Client: The target is an acetyl xylan esterase from Actinomycetes, possibly just one domain of it. The site is a largely helical surface, with hydrophobic side chains bordered by polar and charged ones.

Target sequence: MSDAVIGKLADWIKEKNPEILELPEDLDIVETRTVTSLQFVEFLLYIEELRGSPIPADAMEIDSFRTLRSIADRHFAPTLATGE

Starting nanobody: EVQLVESGGGLVQPGGSLTLSCAASGSISMILTMAWYRQAPGKKRELVAEIFILGLIDYMDSVKGRFTISRDNAKNSVYLQMNSLRAEDTAVYYCAARDKIGIGGLMEHWGQGTLVTVSS

This is the structural model for those sequences.
């Protein structure tokens, strides 16, 4: 797992939402409505930029985007779990 | 080419209800969001409600609790249920979609609009 990827994802969200003080990597950002739908679209585009490749349609699953950890695990390789 | 076609507009009394529909057709890649905007004469266009492909929804404050947006991904369609309509809801309502293109790219598509008039 890349702590650098998780860090970049968290920084992006905090930049857009300066009221957010903590963004744990296992927080469900979908259920908690951490970002608006517009921000989530922009976030998906940022994720594609970080990947350097499009997210394929069959990878557009809500569960893979619920947490920063799941995004890193499922859309970036190599991915390591936290708790080394 | 992608086309958005709205329907369901009309004349309704204050306190009434109306359902708007919009269907996207054509060379669709992956529609990330569908939304309703409205524009009253002489005013700026404003976002009313937006629904993301993954289920996130945003409403403007003045319609929250009165309007409900929903989406049928299989039909590339979006709906706006409008309840407790007020005179200030009178506007042309536009369907919009944001279609994903390439890496990090997005293309917006707009419908022609459907008129909603709330008047006694």
């Amino acid at each position: 797992m890349s702590d650098a990827v998780i860090g970049k994802l968290a920084d992006w969200i905090k930049e857009k939402n300066p009221e957010i003080l903590e963004l744990p990597e296992d927080l469900d950002i979908v259920e908690t409505r951490t970002v608006t739908s517009l921000q989530f679209v922009e976030f998906l585009l940022y994720i594609e930029e970080l990947r350097g490749s499009p997210i394929p349609a069959d990878a557009m699953e809500i569960d893979s985007f619920r947490t920063l950890r799941s995004i890193a695990d499922r859309h970036f390789a190599p991915t390591l779990a936290t708790g080394e | 080419e992608v086309q958005l076609v709205e329907s369901g507009g009309g004349l309704v009394q204050p306190g009434g209800s109306l359902t708007l529909s919009c269907a996207a057709s054509g060379s669709i890649s992956m529609i990330l969001t569908m939304a309703w905007y409205r524009q009253a004469p002489g005013k700026k266009r404003e976002l009313v409600a937006e629904i993301f492909i993954l289920g996130l929804i945003d409403y403007m404050d003045s319609v929250k609790g009165r309007f409900t947006i929903s989406r049928d991904n299989a039909k590339n369609s979006v709906y706006l249920q409008m309840n407790s309509l007020r005179a200030e809801d009178t506007a042309v309502y536009y369907c919009a979609a944001r279609d994903k293109i390439g890496i990090g790219g997005l293309m917006e598509h707009w419908g022609q609009g459907t008129l909603v008039t709330v008047s006694s």

Consultant: Any effect on binding we discuss, like every structure, is predicted by computation rather than measured. Numbering is sequential along each chain, not by an antibody scheme. Each step mutates the best nanobody so far, the parent sequence, and is compared with it.

Client: What do T33A in CDR1 and D58F in CDR2 do?

Consultant: Predicted affinity falls. In the parent, T33 rests against target V41, and D58 hydrogen-bonds to the side chain and backbone of target S37. The variant cannot be placed reliably. Phenylalanine cannot make those bonds, though either mutation could be responsible.

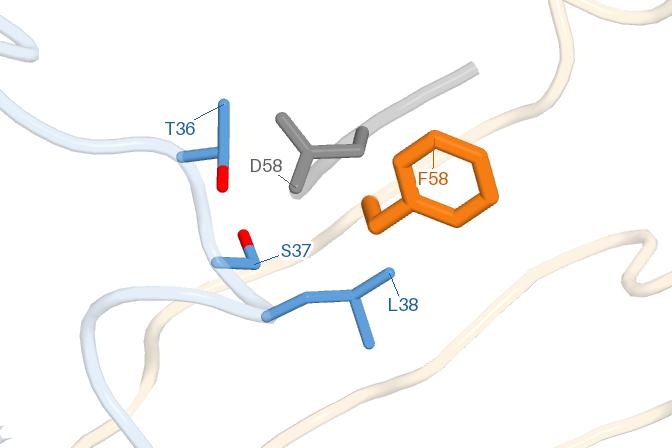
D58F beside target T36, S37 and L38, with the old side chain gray, the new one orange and target residues blue. Here and below, any dashes link polar atoms that lie close in one sampled model; a bond that most other predictions lack is treated as absent in the text.

Client: How about F52P and L56R in CDR2, with I103V in CDR3?

Consultant: That ranks far worse, with no dependable pose. The parent's F52 and L56 cover target V30, F40, V41 and L44, while its I103 meets target E48, S53 and P54. Proline may distort the loop, and arginine brings charge to a greasy surface.

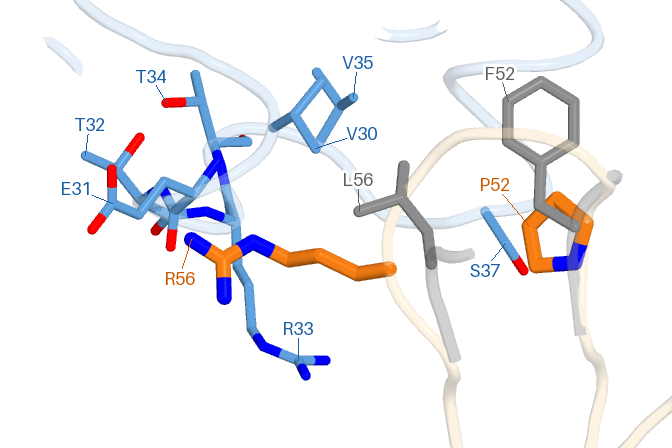
F52P and L56R laid onto the earlier pose, near target V30, R33 and S37.

Client: And E50L alone, in CDR2?

Consultant: It is predicted to bind far more weakly. Binder E50 only grazes target S37 and L38, yet with leucine no convincing complex emerges. Such light contacts don't explain the drop, though the position may need a polar group.

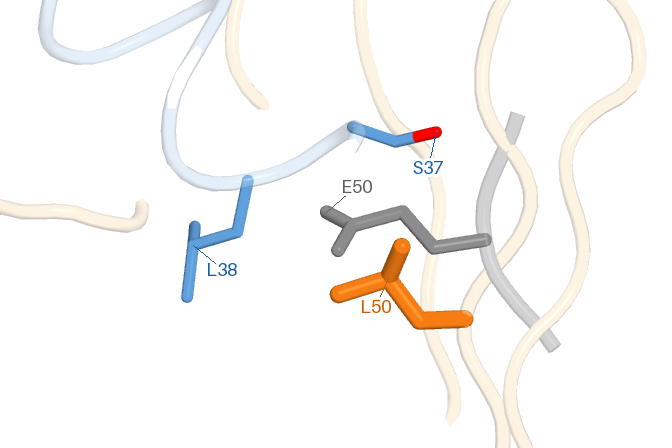
E50L next to target S37 and L38.

Client: What happens with D58N?

Consultant: This step ranks worse, and its placement is uncertain. Asparagine keeps roughly the shape of the aspartate that bonds to target S37 but lacks its charge, suggesting that the carboxylate itself matters.

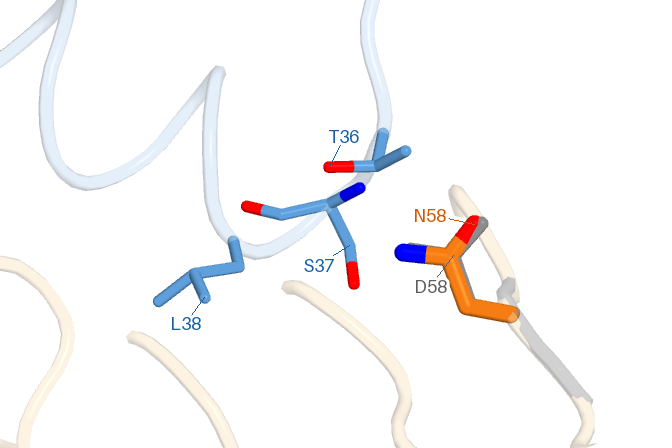
D58N laid onto the earlier pose, by target T36, S37 and L38.

Client: What about T33S?

Consultant: Predicted affinity rises, so T33S joins the parent sequence. Serine lacks threonine's methyl and gives up the contact with target V41. Elsewhere, binder L32 gains target L45, and binder I53 gains target M60. Binder F52 trades target F40 and L44 for L38, and binder L56 leaves target V30. The smaller residue may let the loops settle differently.

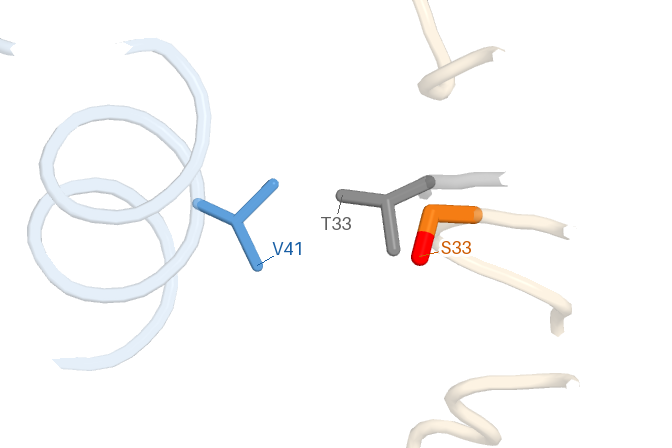
T33S beside target V41.

Client: Where does D58S land?

Consultant: It is less likely to bind, by the model. The aspartate hydrogen-bonds to target S37, whereas serine hardly reaches it. As with asparagine, a neutral side chain seems a poor substitute.

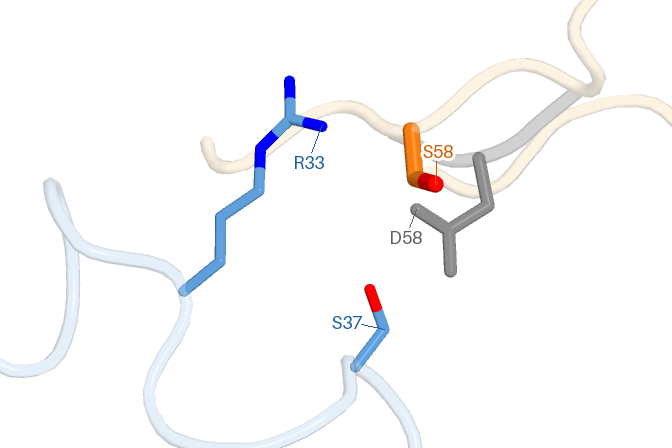
D58S with target R33 and S37.

Client: Suppose we take L54H in CDR2 and L106F in CDR3?

Consultant: The pair is predicted to diminish binding. Binder L54 nestles among target F40, M60, E61, I62 and F65. Histidine keeps only F40 and I62, and binder L56 loses target F40. Binder F106 meets target L45 more fully than leucine does, so the polar histidine is the likelier culprit.

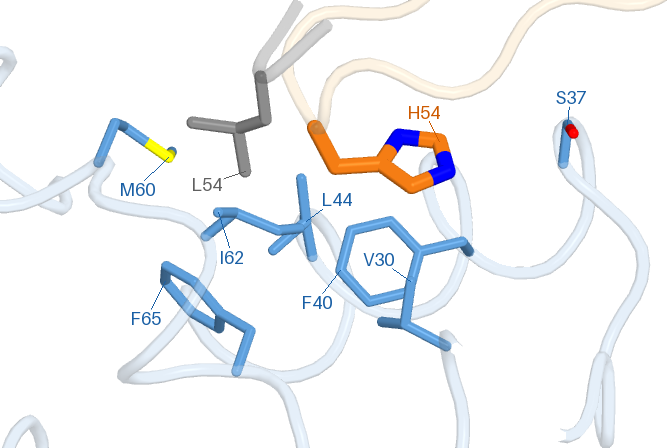
L54H among target F40, M60, I62 and F65.

Client: And L32I in CDR1 with R98F in CDR3?

Consultant: They rank worse. Binder L32 spans target V41 and L45, but isoleucine, branching closer to the backbone, retains only V41. Binder R98 brushes target L38, while phenylalanine finds no lasting partner. Binder I53 also loses target M60, and either mutation could contribute.

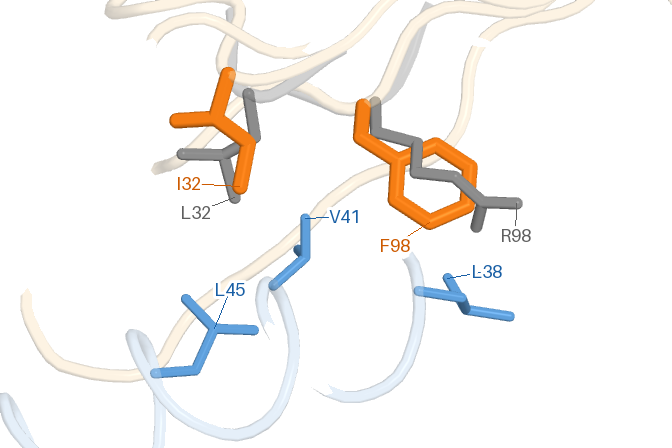
L32I and R98F near target L38, V41 and L45.

Client: What comes of F52W with L54I?

Consultant: Predicted affinity falls sharply, and the complex has no trustworthy arrangement. The parent's F52 lies against target S37, L38 and V41, where tryptophan may be too bulky. Isoleucine might also fit the patch around target I62 less well than leucine.

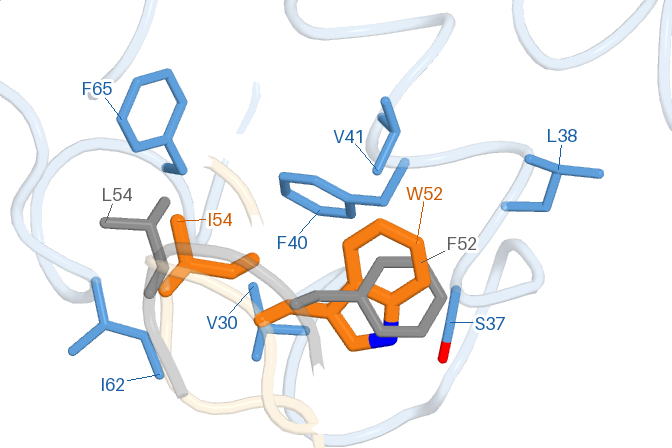
F52W and L54I with target S37, V41, I62 and F65.

Client: How do R98L, K100N and I103L fare, all in CDR3?

Consultant: The variant is predicted to bind more weakly. Binder K100 lies along target L45 and forms a salt bridge with target E48, but the short, neutral asparagine only skims them. Neither new leucine holds a steady contact, so binder position 103 lets go of target E48, S53 and P54. These losses plausibly loosen CDR3.

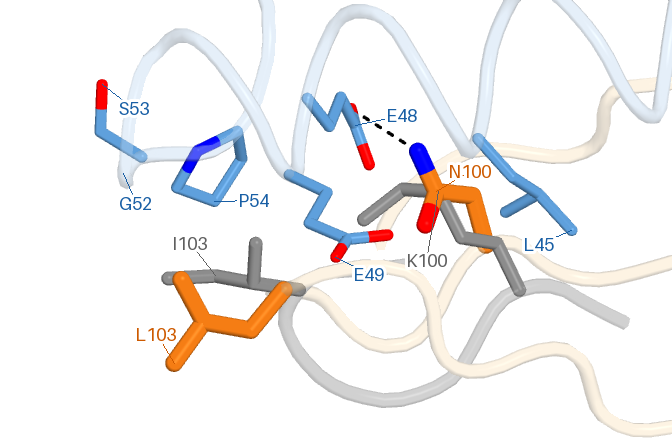
K100N and I103L near target L45, E48, S53 and P54.

Client: What about R98P with G104S, also in CDR3?

Consultant: That is far less likely to bind, by the model, and its pose is unresolved. The parent's G104 backbone hydrogen-bonds to target E48. That may require a conformation that glycine adopts easily, and proline could separately disturb the loop.

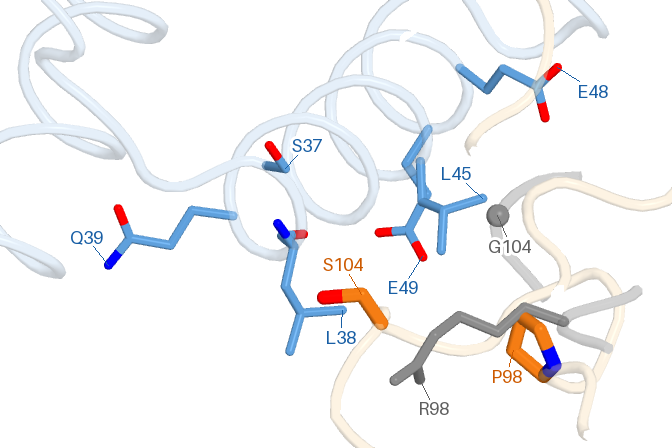
R98P and G104S laid onto the earlier pose, near target L38, L45 and E48.

Client: And two tyrosines, L54Y and I103Y?

Consultant: They rank worse. Binder Y54 adds a hydrogen bond to the target's M60 backbone but loses leucine's packing against M60 and F65. Binder Y103 keeps isoleucine's partners and adds target G52, while binder K100 loses its packing against target E48. The additions apparently fail to repay the losses.

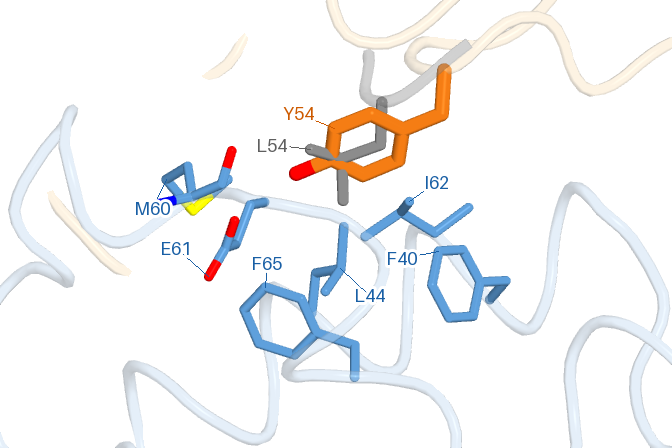
L54Y among target F40, M60, I62 and F65.

Client: What do L56D and R98I give?

Consultant: Predicted affinity falls. Binder D56 hydrogen-bonds to target S37 but abandons leucine's contact with target F40, and binder I98 has no stable partner. The pose shifts, taking binder F52 off target L38 and V41. A charge may be unwelcome so near that hydrophobic surface.

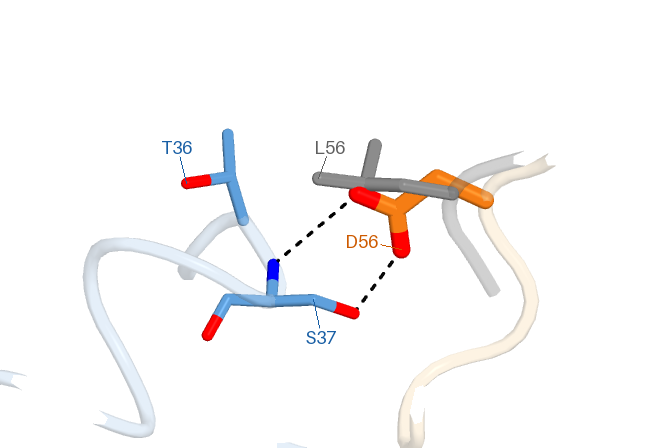
L56D by target T36 and S37, with the old binder laid onto the new pose.

Client: How about F52L with L54V?

Consultant: Predicted affinity is essentially unchanged, and the parent sequence stays. Binder L52 keeps target V41 and exchanges S37 and L38 for F40. Binder V54 still reaches target M60, I62 and F65, and binder E50 gains a hydrogen bond to target S37. These smaller hydrophobic residues seem tolerable together.

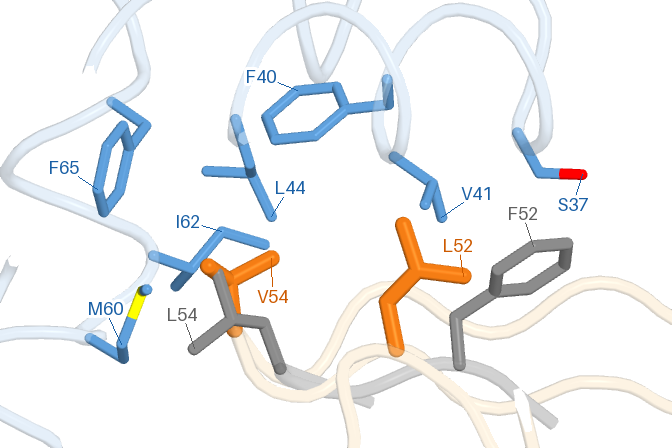
F52L and L54V with target F40, V41, M60 and F65.

Client: And F52N with K100Y?

Consultant: This step is predicted to boost binding, and both mutations enter the parent sequence. Binder N52 keeps target V41 and hydrogen-bonds to the backbone and side chain of target S37, which phenylalanine's ring cannot do. Binder Y100 lies against target L45 and E48, replacing lysine's salt bridge with a hydrogen bond. Binder D58 loses its bond to target S37. Both new residues seem suited to borders between polar and greasy surface, but their contributions can't be separated.

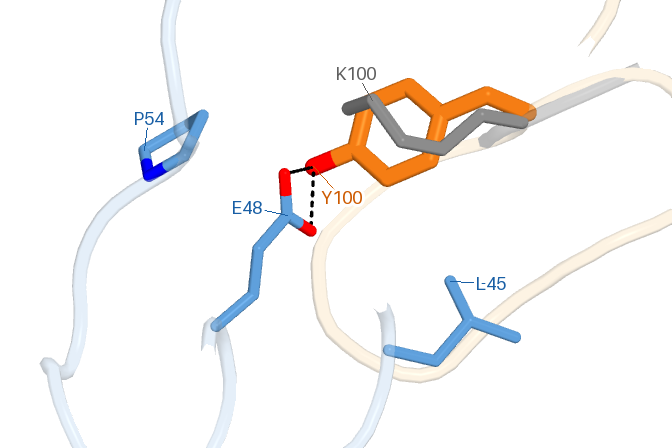
K100Y beside target L45, E48 and P54.

Client: What follows from N52D, L56V and Y100E?

Consultant: The variant ranks far worse and cannot be positioned with confidence. Glutamate replaces the tyrosine bonded to target E48, probably setting like charges together. Aspartate adds charge beside target V41, and valine may fall short of leucine's partners, target V30, F40 and I62.

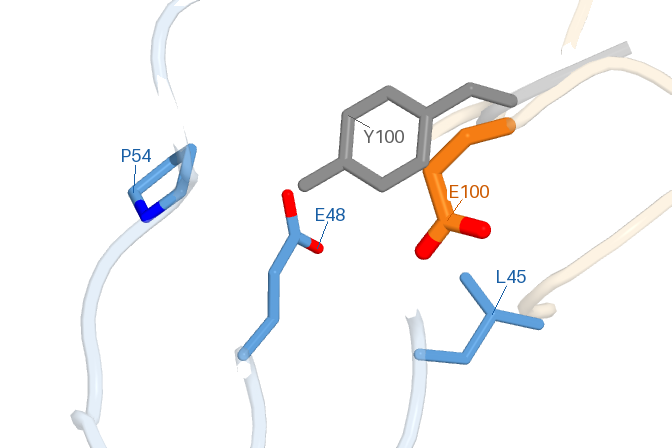
Y100E laid onto the earlier pose, near target L45, E48 and P54.

Client: What about L56Y, R98F and Y100L?

Consultant: Predicted affinity falls steeply. Binder Y56 makes broad contact, including a hydrogen bond to the target's V35 backbone. However, binder F98 loses arginine's contact with target L38, and binder L100 scarcely meets target L45 and E48, forfeiting tyrosine's hydrogen bond. The CDR3 losses may outweigh anything Y56 adds.

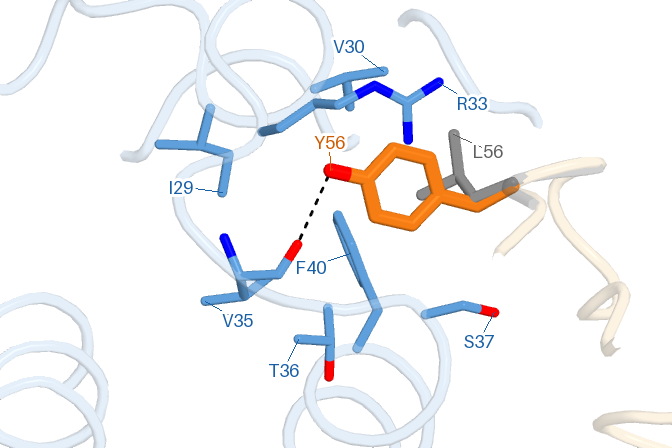
L56Y among target V30, R33, V35, S37 and F40.

Client: And R98V with I103L?

Consultant: They are predicted to diminish binding greatly. Binder V98 leaves target L38 and only brushes V41. Binder I103 sits against target E48, E49, S53 and P54, but leucine holds none of them, and binder Y100 loses target E48 too. Leucine disengages at 103 in both variants carrying it, hinting that shape matters there, though neither isolates it.

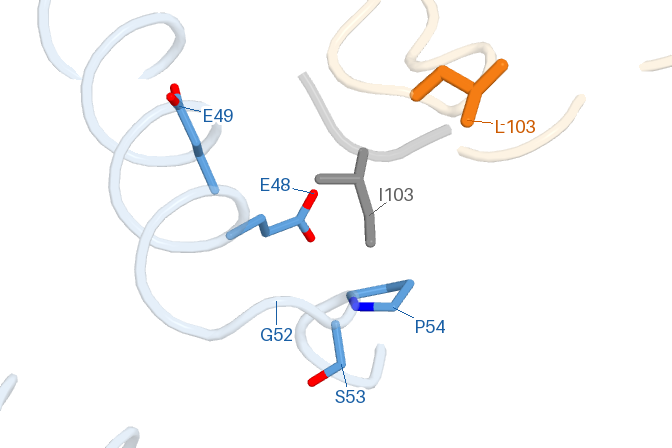
I103L near target E48, E49, S53 and P54.

Client: How do E50D, R98K and L106F compare?

Consultant: This variant is predicted to bind more tightly and becomes the parent sequence. The shorter binder D50 keeps target L38 and adds a hydrogen bond to target S37. Binder D58 regains its bond to that serine, while binder N52 and L56 each give one up. Binder K98 touches target L38 more lightly than arginine, and binder F106 keeps target L45. The rearranged hydrogen bonds may explain the gain, but no mutation is isolated.

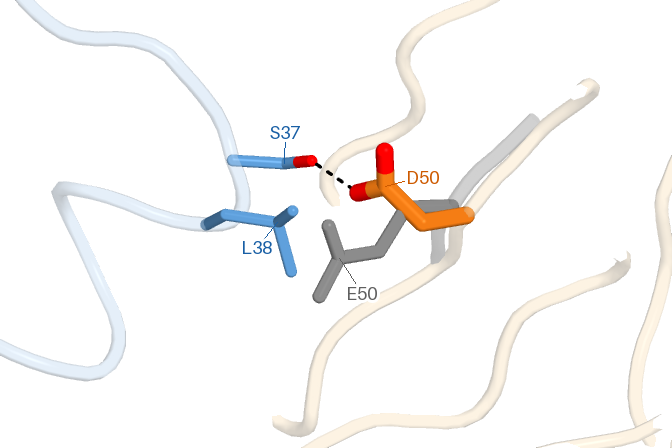
E50D beside target S37 and L38.

Client: Which design is best overall?

Consultant: That one, carrying T33S, E50D, F52N, R98K, K100Y and L106F. It ranks far better than the start, and its interface is confidently predicted.

Final sequence: EVQLVESGGGLVQPGGSLTLSCAASGSISMILSMAWYRQAPGKKRELVADINILGLIDYMDSVKGRFTISRDNAKNSVYLQMNSLRAEDTAVYYCAAKDYIGIGGFMEHWGQGTLVTVSS

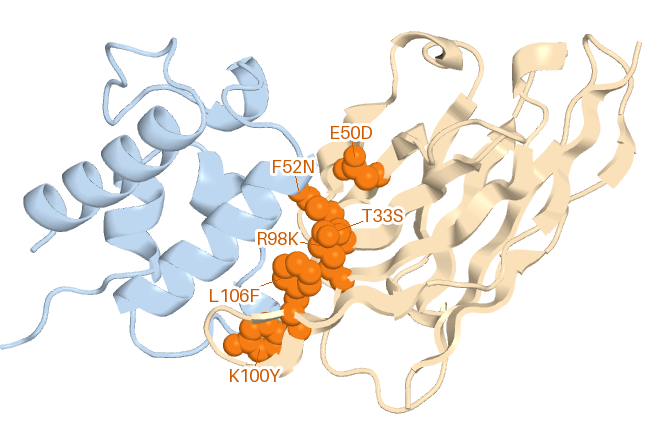
The whole final complex, with the target pale blue, the binder pale orange and side chains that differ from the start as orange spheres.

Client: So what does this target want from a binder?

Consultant: The predictions favor short polar side chains around target S37, supplied by binder D50, N52 and D58, the last also forming a salt bridge with target R33. Beside them, they favor aliphatic residues at binder 54 and 56, covering the hydrophobic patch around target F40 and I62. In CDR1, L32 spans target V41 and L45, and serine is preferred to threonine at 33.

In CDR3, they favor Y100 for packing and hydrogen bonding at target L45 and E48, I103 against target S53 and P54, and G104 for its backbone bond to target E48. A hydrophobic residue at binder 106 also covers target L45.

Single mutations argue against leucine at binder 50 and against neutralizing binder 58. Combined mutations warn, less certainly, against loop prolines, charge at binder 56, polar rings at 54, an acid at 100 and leucine at 103.